# Substitutions in a minibinder against the ADF-H domain of drebrin-like protein A

A surface that mixes charged and hydrophobic side chains poses a double problem: a binder has to cover the nonpolar patches without stripping water from charges that it cannot pair. The target here, the ADF-H domain of Xenopus laevis drebrin-like protein A, presented such a surface.

Target sequence: SVNLSKNGAALQGAYKDVLDEKTKTDWALYTYEGNSNDIRLAETGDGGLEELVEELSSGKVMYAFCRVKDPNSGLPKFVLVNWTGEGVKDARKGACANHVSTMANFLKGAHVTINARAEEDVEPESIMEKVA

Starting 73-residue minibinder: NKLPSLLKSFLEEQPIFLDAIRMAIRAARNADDDDDDDDDDEVYEFQDAEMVSIHGERFLQALRALLAFIASQ

Predicted structure:
């Protein structure tokens, strides 16, 4: 159903970069190729949650994996965002909802998982409260 | 007071590491199986031995941080 193999090298590479504290990359953003079931890498970055949330699109279903620093322990923590833009058609939302568990298994190791539809669901301060 | 957050972090990393180990064992058993007729499998193949190492290091990092804190008390 959902295809992670077609672009697998890029998808896996970005995921590994986020996991690796030695890289500057602290987030990776995934989406679909058009209306297909093929996952593609949309973007990566090093500007943390503040930068990541600006890249979420109301017209797309997206998956984000982000490294943050736990403010209490100082240890790295990982956030998975399952984003479903409000402009996505209901039939598409339903089809992509079946992919959430597969994407979570691909992007394993999240300490916090956020299911989000709008910017109020992904405010960085709110996410960091869940990380702490 | 770091103790609750350090304990939480250690407890969170343990099941993640164990799951990575379990997945690697499952993948190794499937690789020895000559049954390859799952034409419509939605399973992708990666995240085995390398993932065990990555999550193992995260588990050890959390444990070391917890133990260092305890020793400093």
């Amino acid at each position: 159903s959902v295809n992670l193999s077609k672009n697998g090298a890029a998808l896996q590479g970005a995921y590994k970069d986020v996991l690796d504290e030695k890289t500057k990359t602290d987030w990776a953003l995934y989406t679909y190729e058009g209306n297909s079931n093929d996952i593609r890498l949309a973007e990566t970055g090093d500007g943390g949650l503040e930068e990541l949330v600006e890249e979420l699109s109301s017209g797309k279903v997206m998956y984000a994996f982000c490294r943050v620093k736990d403010p209490n322990s100082g240890l790295p923590k990982f956030v998975l965002v399952n984003w479903t833009g409000e402009g996505v058609k209901d039939a598409r939302k339903g089809a992509c909802a079946n992919h959430v568990s597969t994407m979570a298994n691909f992007l394993k190791g999240a300490h916090v998982t956020i299911n989000a539809r709008a910017e109020e669901d992904v405010e960085p301060e709110s996410i960091m409260e869940k990380v702490a | 007071n770091k103790l609750p957050s350090l304990l939480k972090s250690f407890l969170e990393e343990q099941p993640i590491f164990l799951d990575a180990i379990r997945m690697a064992i499952r993948a190794a058993r499937n690789a020895d199986d000559d049954d390859d007729d799952d034409d419509d499998d939605e399973v992708y193949e990666f995240q085995d031995a390398e993932m065990v190492s990555i999550h193992g290091e995260r588990f050890l990092q959390a444990l070391r941080a917890l133990l260092a804190f305890i020793a400093s008390q």

In the starting model, binder helix 1 lay against target N72, S73, K77 and H111. An acidic loop led to helix 2, which met target Y15, K16, L19, L75, P76 and F78. All structures and binding outcomes here were computed, and none was measured. A script chose the substitutions, making each candidate from the running best.

## Candidate 1: S9L/Y44Q

Binder S9 hydrogen-bonded to target K77, and loop residue Y44 rested on target L4. In this model, S9L/Y44Q appeared to leave binding no better or worse. L9 lay against target L75, K77 and H111, while Q44 had no consistent partner. New packing may have offset the lost contacts. The starting design remained the running best.

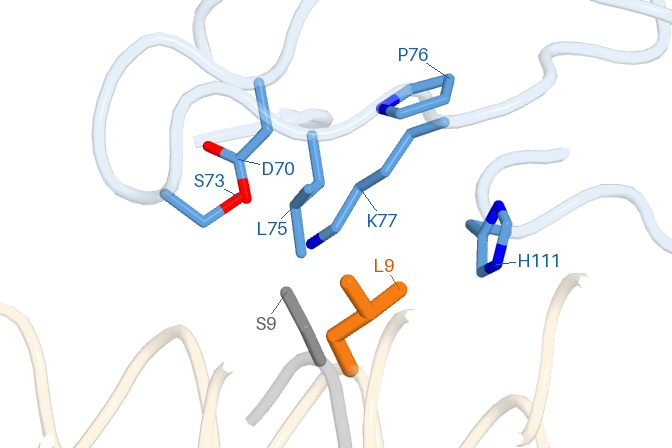
S9L beside target L75, K77 and H111, with the old side chain gray, the new one orange and target residues blue. Here and below, any dashes link polar atoms that lie close in one sampled model; the discussion ignores those that don't recur across predictions.

## Candidate 2: E42Q/F46L

In the binder loop, E42 grazed target S1 and F46 leaned on target Q12. With E42Q/F46L, predicted binding held steady. Q42 brushed target S5, while L46 met target Y15 and K16 and made a backbone hydrogen bond with Q12, suggesting that the loop could settle in comparable ways.

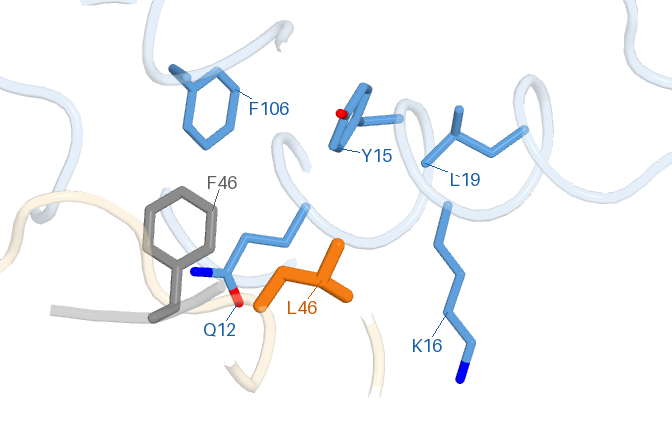
F46L beside target Q12, Y15 and K16.

## Candidate 3: S9D/E42D

This pair replaced binder S9, the hydrogen-bond partner of target K77, and E42, which skimmed target S1. Compared with the running best, S9D/E42D showed a large loss of predicted affinity. No reliable pose emerged to explain it. Although aspartate can pair with lysine, a carboxylate at position 9 may have been too buried, or too near target D70.

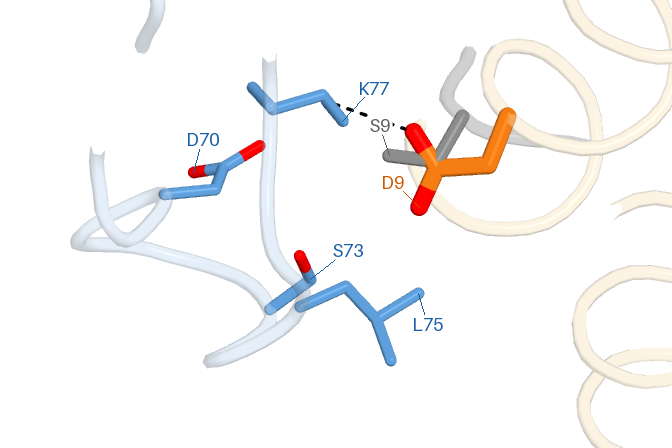
S9D beside target D70, S73, L75 and K77.

## Candidate 4: Y44V/R58F

Binder Y44 touched target L4, and R58 in helix 2 lay against target F78. Per the model, Y44V/R58F probably impaired recognition severely. The binder could not be placed with confidence. Losing arginine's charge and flexible reach was one plausible cause, but the substitutions were not separated.

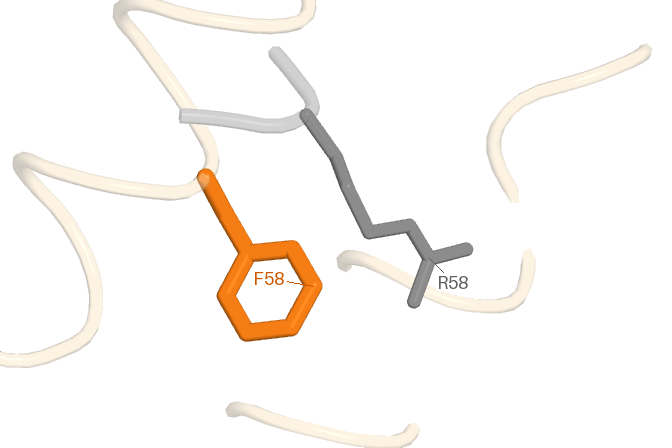
R58F, with the old binder laid onto the new pose and no target residue near enough to draw.

## Candidate 5: M51D

Binder M51, in helix 2, nestled against target Y15 and K16. Set against M51D, the running best was predicted to be the better binder. D51 only skimmed target Q12, Y15 and K16. A short, charged side chain probably made a poor cover for the tyrosine ring and the hydrocarbon stem of the lysine.

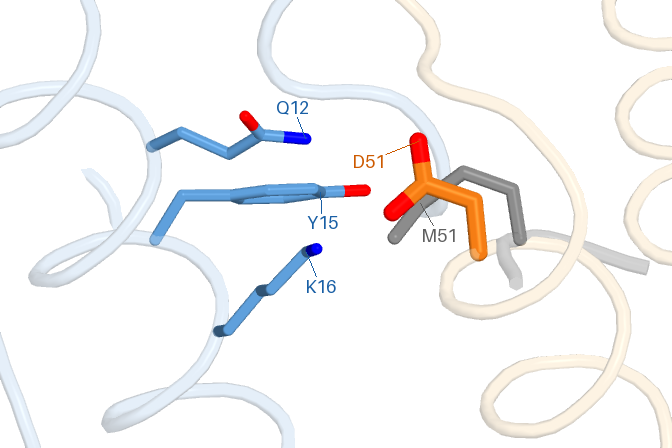
M51D beside target Q12, Y15 and K16.

## Candidate 6: S5Y/I16T

On binder helix 1, S5 contacted target N72 and I16 covered target G109. The predicted affinity of S5Y/I16T roughly matched the running best. Y5 still met target N72, whereas T16 hardly reached G109. The added ring apparently found no new partner, and small shifts elsewhere may have balanced the looser packing.

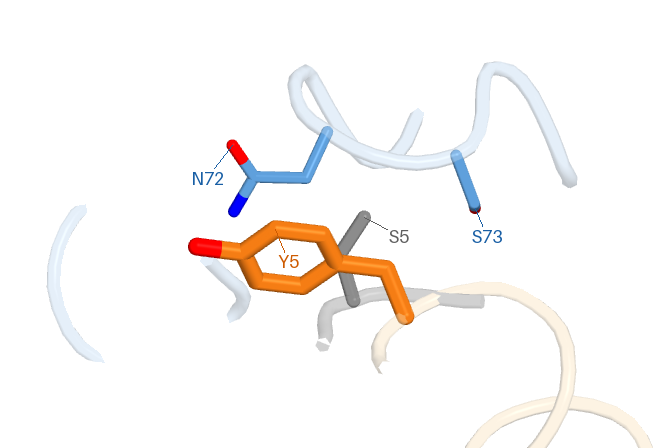
S5Y beside target N72 and S73.

## Candidate 7: D19Y/M51W

Binder D19 lightly touched target K108, while M51 sat against target Y15 and K16. In this model, D19Y/M51W appeared to leave the binder far worse at binding. There was no dependable pose to inspect. Tryptophan may have been too bulky for the space methionine filled, though the new tyrosine could also have contributed.

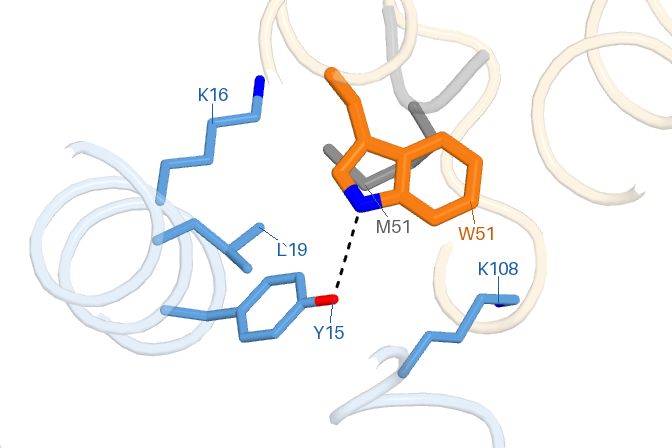
M51W beside target Y15, K16, L19 and K108.

## Candidate 8: Q61W

Binder Q61, in helix 2, lay across target L75 and P76. When Q61W was tried, predicted binding dropped sharply. The pose was too uncertain for its contacts to be read. A large, rigid indole perhaps did not fit, since hydrophobic neighbours do not guarantee room for a ring.

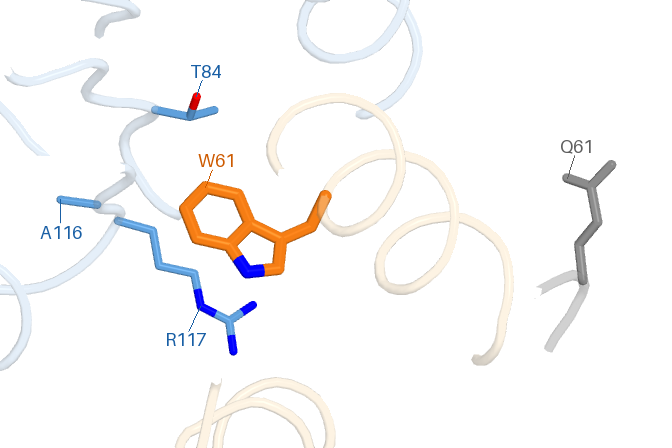
Q61W with target T84, A116 and R117, the old binder laid onto the new pose.

## Candidate 9: M51I/A62S

Binder M51 covered target Y15 and K16, and A62 just reached target L75. Compared with the running best, M51I/A62S showed a gain in predicted affinity, and both substitutions were carried forward.

I51 fitted against target Q12 as well as Y15 and K16, while S62 stayed marginal. Nearby, binder D48 gained a salt bridge to target K16, and binder H55 hydrogen-bonded to target Y15 and touched L19. Isoleucine, nonpolar like methionine but less flexible, may have seated helix 2 better, although its effect was not isolated.

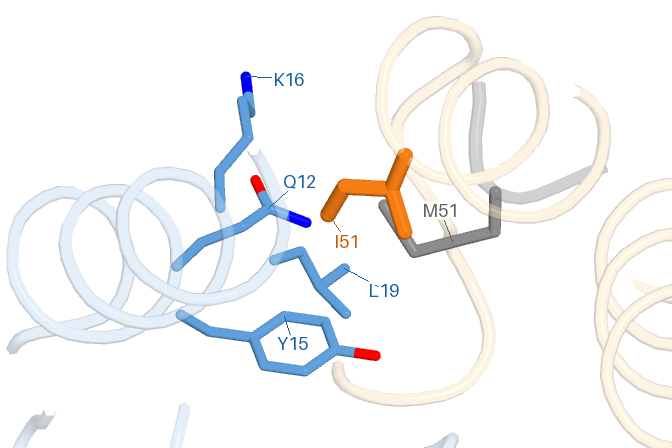
M51I beside target Q12, Y15, K16 and L19.

## Candidate 10: D19E/M23Q

In the new running best, binder M23 leaned on target K108, which binder D19 only brushed. Per the model, D19E/M23Q probably left recognition intact. Q23 kept the packing and hydrogen-bonded to target N105 and K108, while E19 made no lasting contact. Exposed hydrogen bonds compete with water, which may explain the lack of benefit.

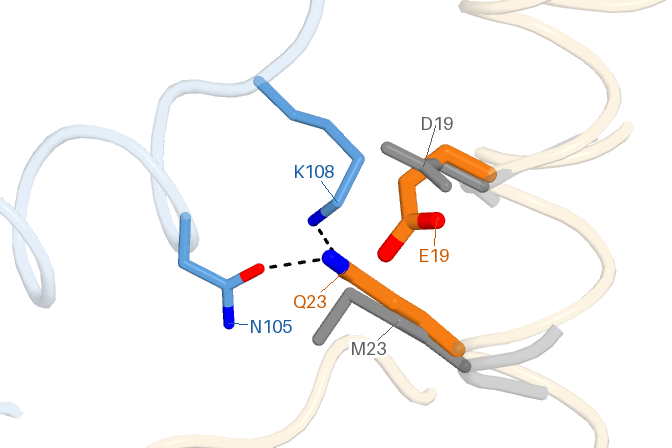
M23Q and D19E beside target N105 and K108.

## Candidate 11: M23D

Binder M23, resting on target K108 from helix 1, was next changed alone. With M23D, the running best was predicted to be outperformed, and the substitution was kept. D23 stayed against target K108 and formed a salt bridge with it. A full negative charge probably complemented this lysine better than neutral methionine or glutamine did.

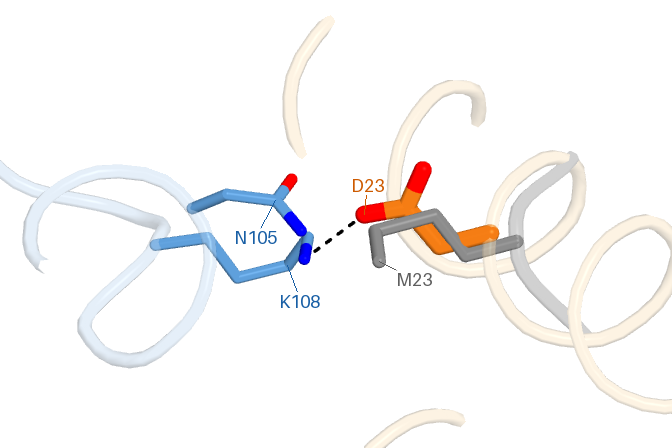
M23D beside target N105 and K108.

## Candidate 12: D40L/Y44I

In the binder loop, D40 grazed target S1 and Y44 lay on target L4 and S5. The modelled affinity of D40L/Y44I was about level with the running best. L40 met target S5, I44 scarcely reached target Q12, and binder D48 lost its salt bridge to target K16. The loop seemed to trade contacts without net gain.

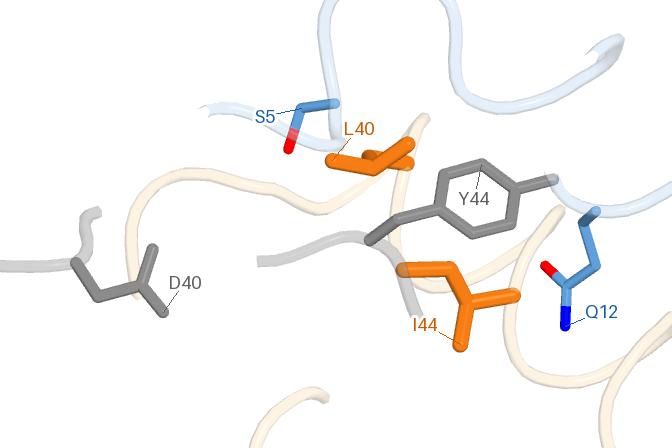
Y44I and D40L with target S5 and Q12, the old binder laid onto the new pose.

## Candidate 13: E42D

Binder E42 sat against target S1 in the running best. In this model, E42D appeared to make little difference to binding. The shorter D42 had no regular partner, so that contact was probably dispensable. This pointed to S9D as the likelier cause of the loss in candidate 3, although the background sequence had since changed.

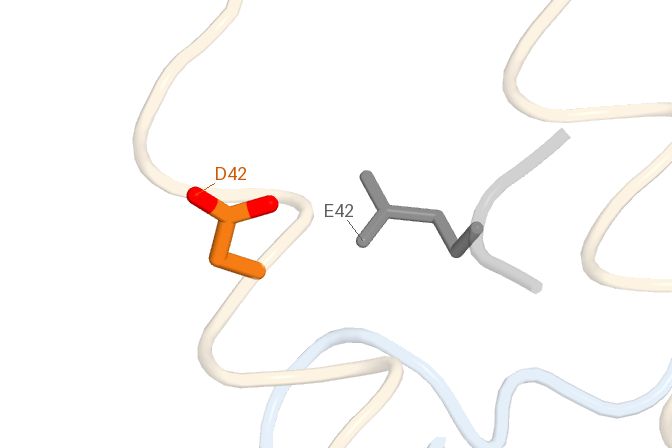
E42D, with the old binder laid onto the new pose and no target residue near enough to draw.

## Candidate 14: D48Q/L63E

Binder D48 formed a salt bridge with target K16, whereas binder L63 had no consistent target contact. With D48Q/L63E, binding held steady, per the model. Q48 only brushed target Q12, and E63 stayed off the interface. Binder E12 lost its salt bridge to target K77, but binder R58 gained one to target E21, perhaps compensating in part.

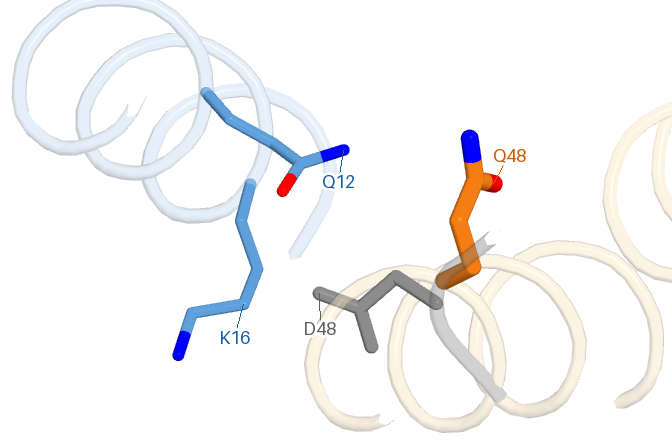
D48Q beside target Q12 and K16.

## Candidate 15: S5A/E13N

Binder S5 touched target N72, and binder E13 hydrogen-bonded to target H111. Compared with the running best, S5A/E13N showed a slight gain in predicted affinity, and both substitutions were carried forward.

A5 met target N72 and S73, and N13 preserved the hydrogen bond. Binder R58 paired with target E21, while binder S9 lost its bond to target K77. Alanine's preference for helices may have helped, but neither substitution could be credited alone.

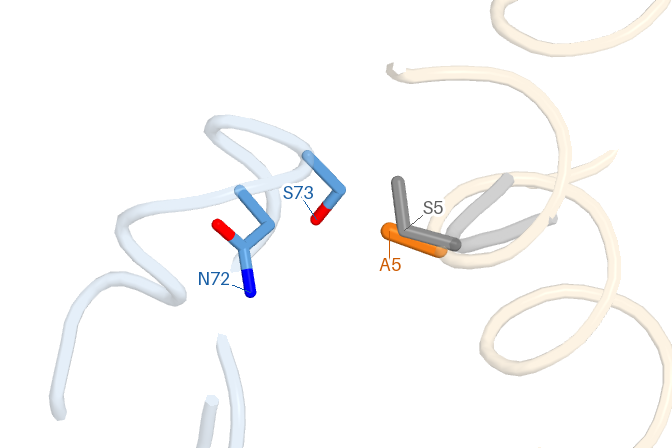
S5A beside target N72 and S73.

## Candidate 16: Y44N/E50D

Binder Y44 rested on target L4, and binder E50 paired with target K16 while lying near the like charge of target D20. Per the model, Y44N/E50D probably left recognition unchanged. N44 had no stable contact, while D50 kept the salt bridge without the close approach to D20. Reduced repulsion may have balanced the lost packing.

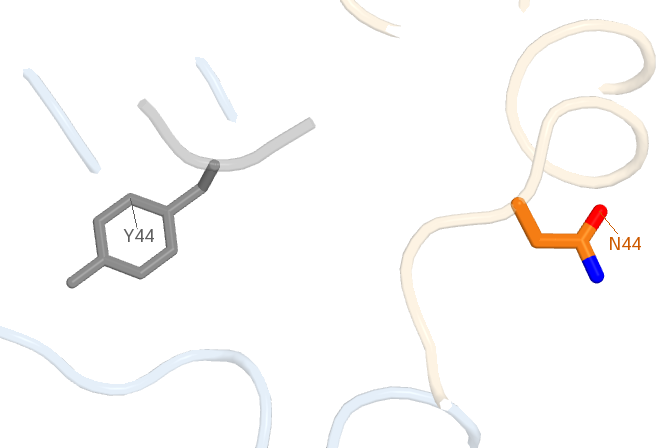
Y44N, with the old binder laid onto the new pose and no target residue near enough to draw.

## Candidate 17: I21V

Binder I21, in helix 1, made no persistent contact with the target. With I21V, the running best was predicted to be matched. V21 also stayed out of the interface, so trimming a carbon there probably mattered little.

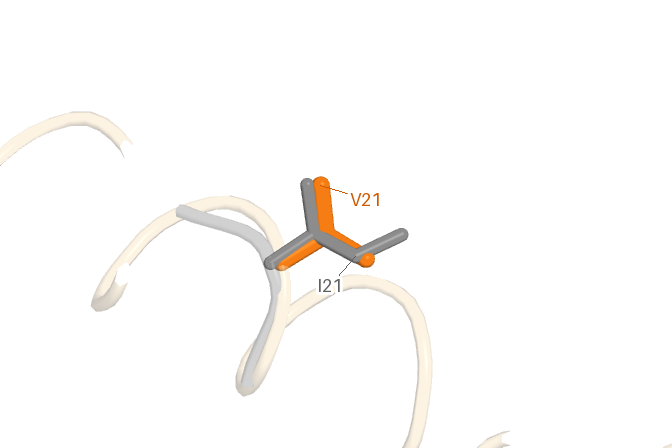
I21V, with no target residue near enough to draw.

## Candidate 18: H55F/S62N

Binder H55 hydrogen-bonded to target Y15 and lay against L19, while binder S62 skimmed target L75. The predicted affinity of H55F/S62N fell far below the running best, and no trustworthy pose was found. Phenylalanine's side chain cannot make histidine's hydrogen bond, which offered one explanation, though the larger residue at position 62 could also have interfered.

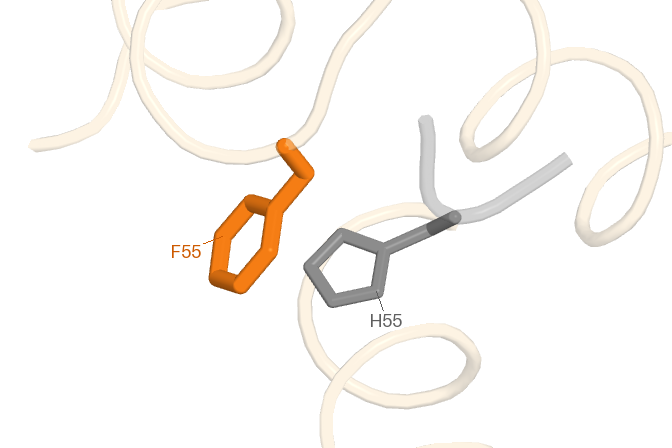
H55F, with the old binder laid onto the new pose and no target residue near enough to draw.

## Candidate 19: A5D

Binder A5 sat against target N72 and S73. In this model, A5D appeared to leave binding about where it was. D5 retained only the contact with target N72. This position seemed to accept varied chemistry, perhaps because it remained partly exposed to water.

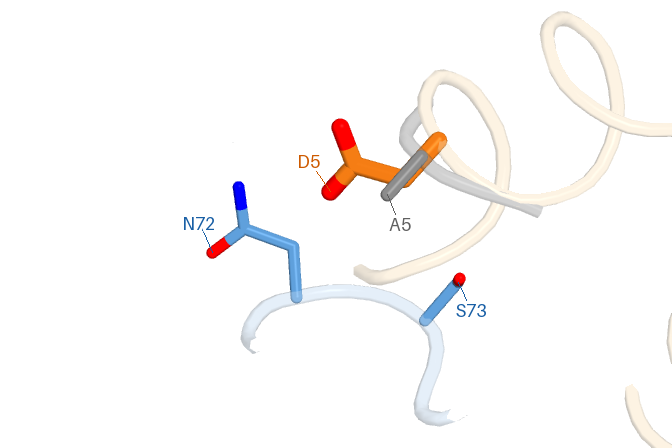
A5D beside target N72 and S73.

## The final design

Candidate 15 was the overall best, carrying S5A/E13N/M23D/M51I/A62S. It was predicted to bind far better than the starting design, with moderate confidence in the modelled interface.

Final sequence: NKLPALLKSFLENQPIFLDAIRDAIRAARNADDDDDDDDDDEVYEFQDAEIVSIHGERFLQSLRALLAFIASQ

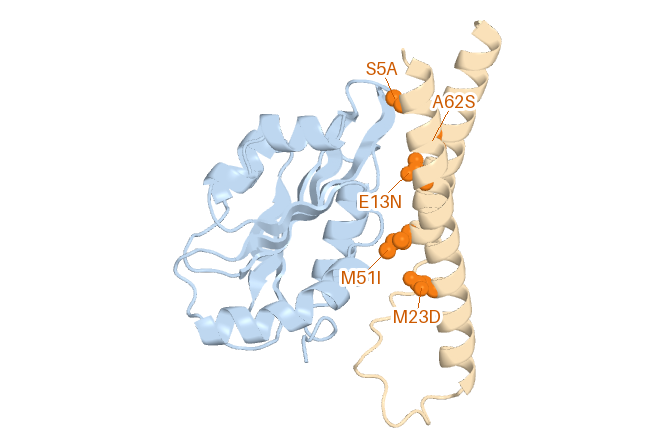
The whole final complex, with the target pale blue, the binder pale orange and the side chains that differ from the start as orange spheres.

## What this target wanted from a binder

On binder helix 2, the predictions favored a medium-sized nonpolar residue at position 51, against target Q12, Y15 and K16. They also favored retaining H55, whose polar ring bonded to target Y15, and the flexible R58 and Q61, which combined packing around target L75, P76 and F78 with polar contacts to E21. An acid of either length at binder position 50 paired with target K16.

On helix 1, the clearest preference was for aspartate at position 23, opposite target K108. Binder A5 and N13 together gave a slight predicted benefit, while E12 and I16 supplied contacts around target K77, G109 and H111. Changes to the binder loop mostly exchanged one contact for another.

The predictions argued against aspartate at binder position 51 and tryptophan at 61. With less certainty, because each came in a pair, they also disfavored aspartate at 9, tryptophan at 51 and phenylalanine at 55 or 58. Overall, they favored compact packing and well-placed charges over added aromatic bulk along helix 2.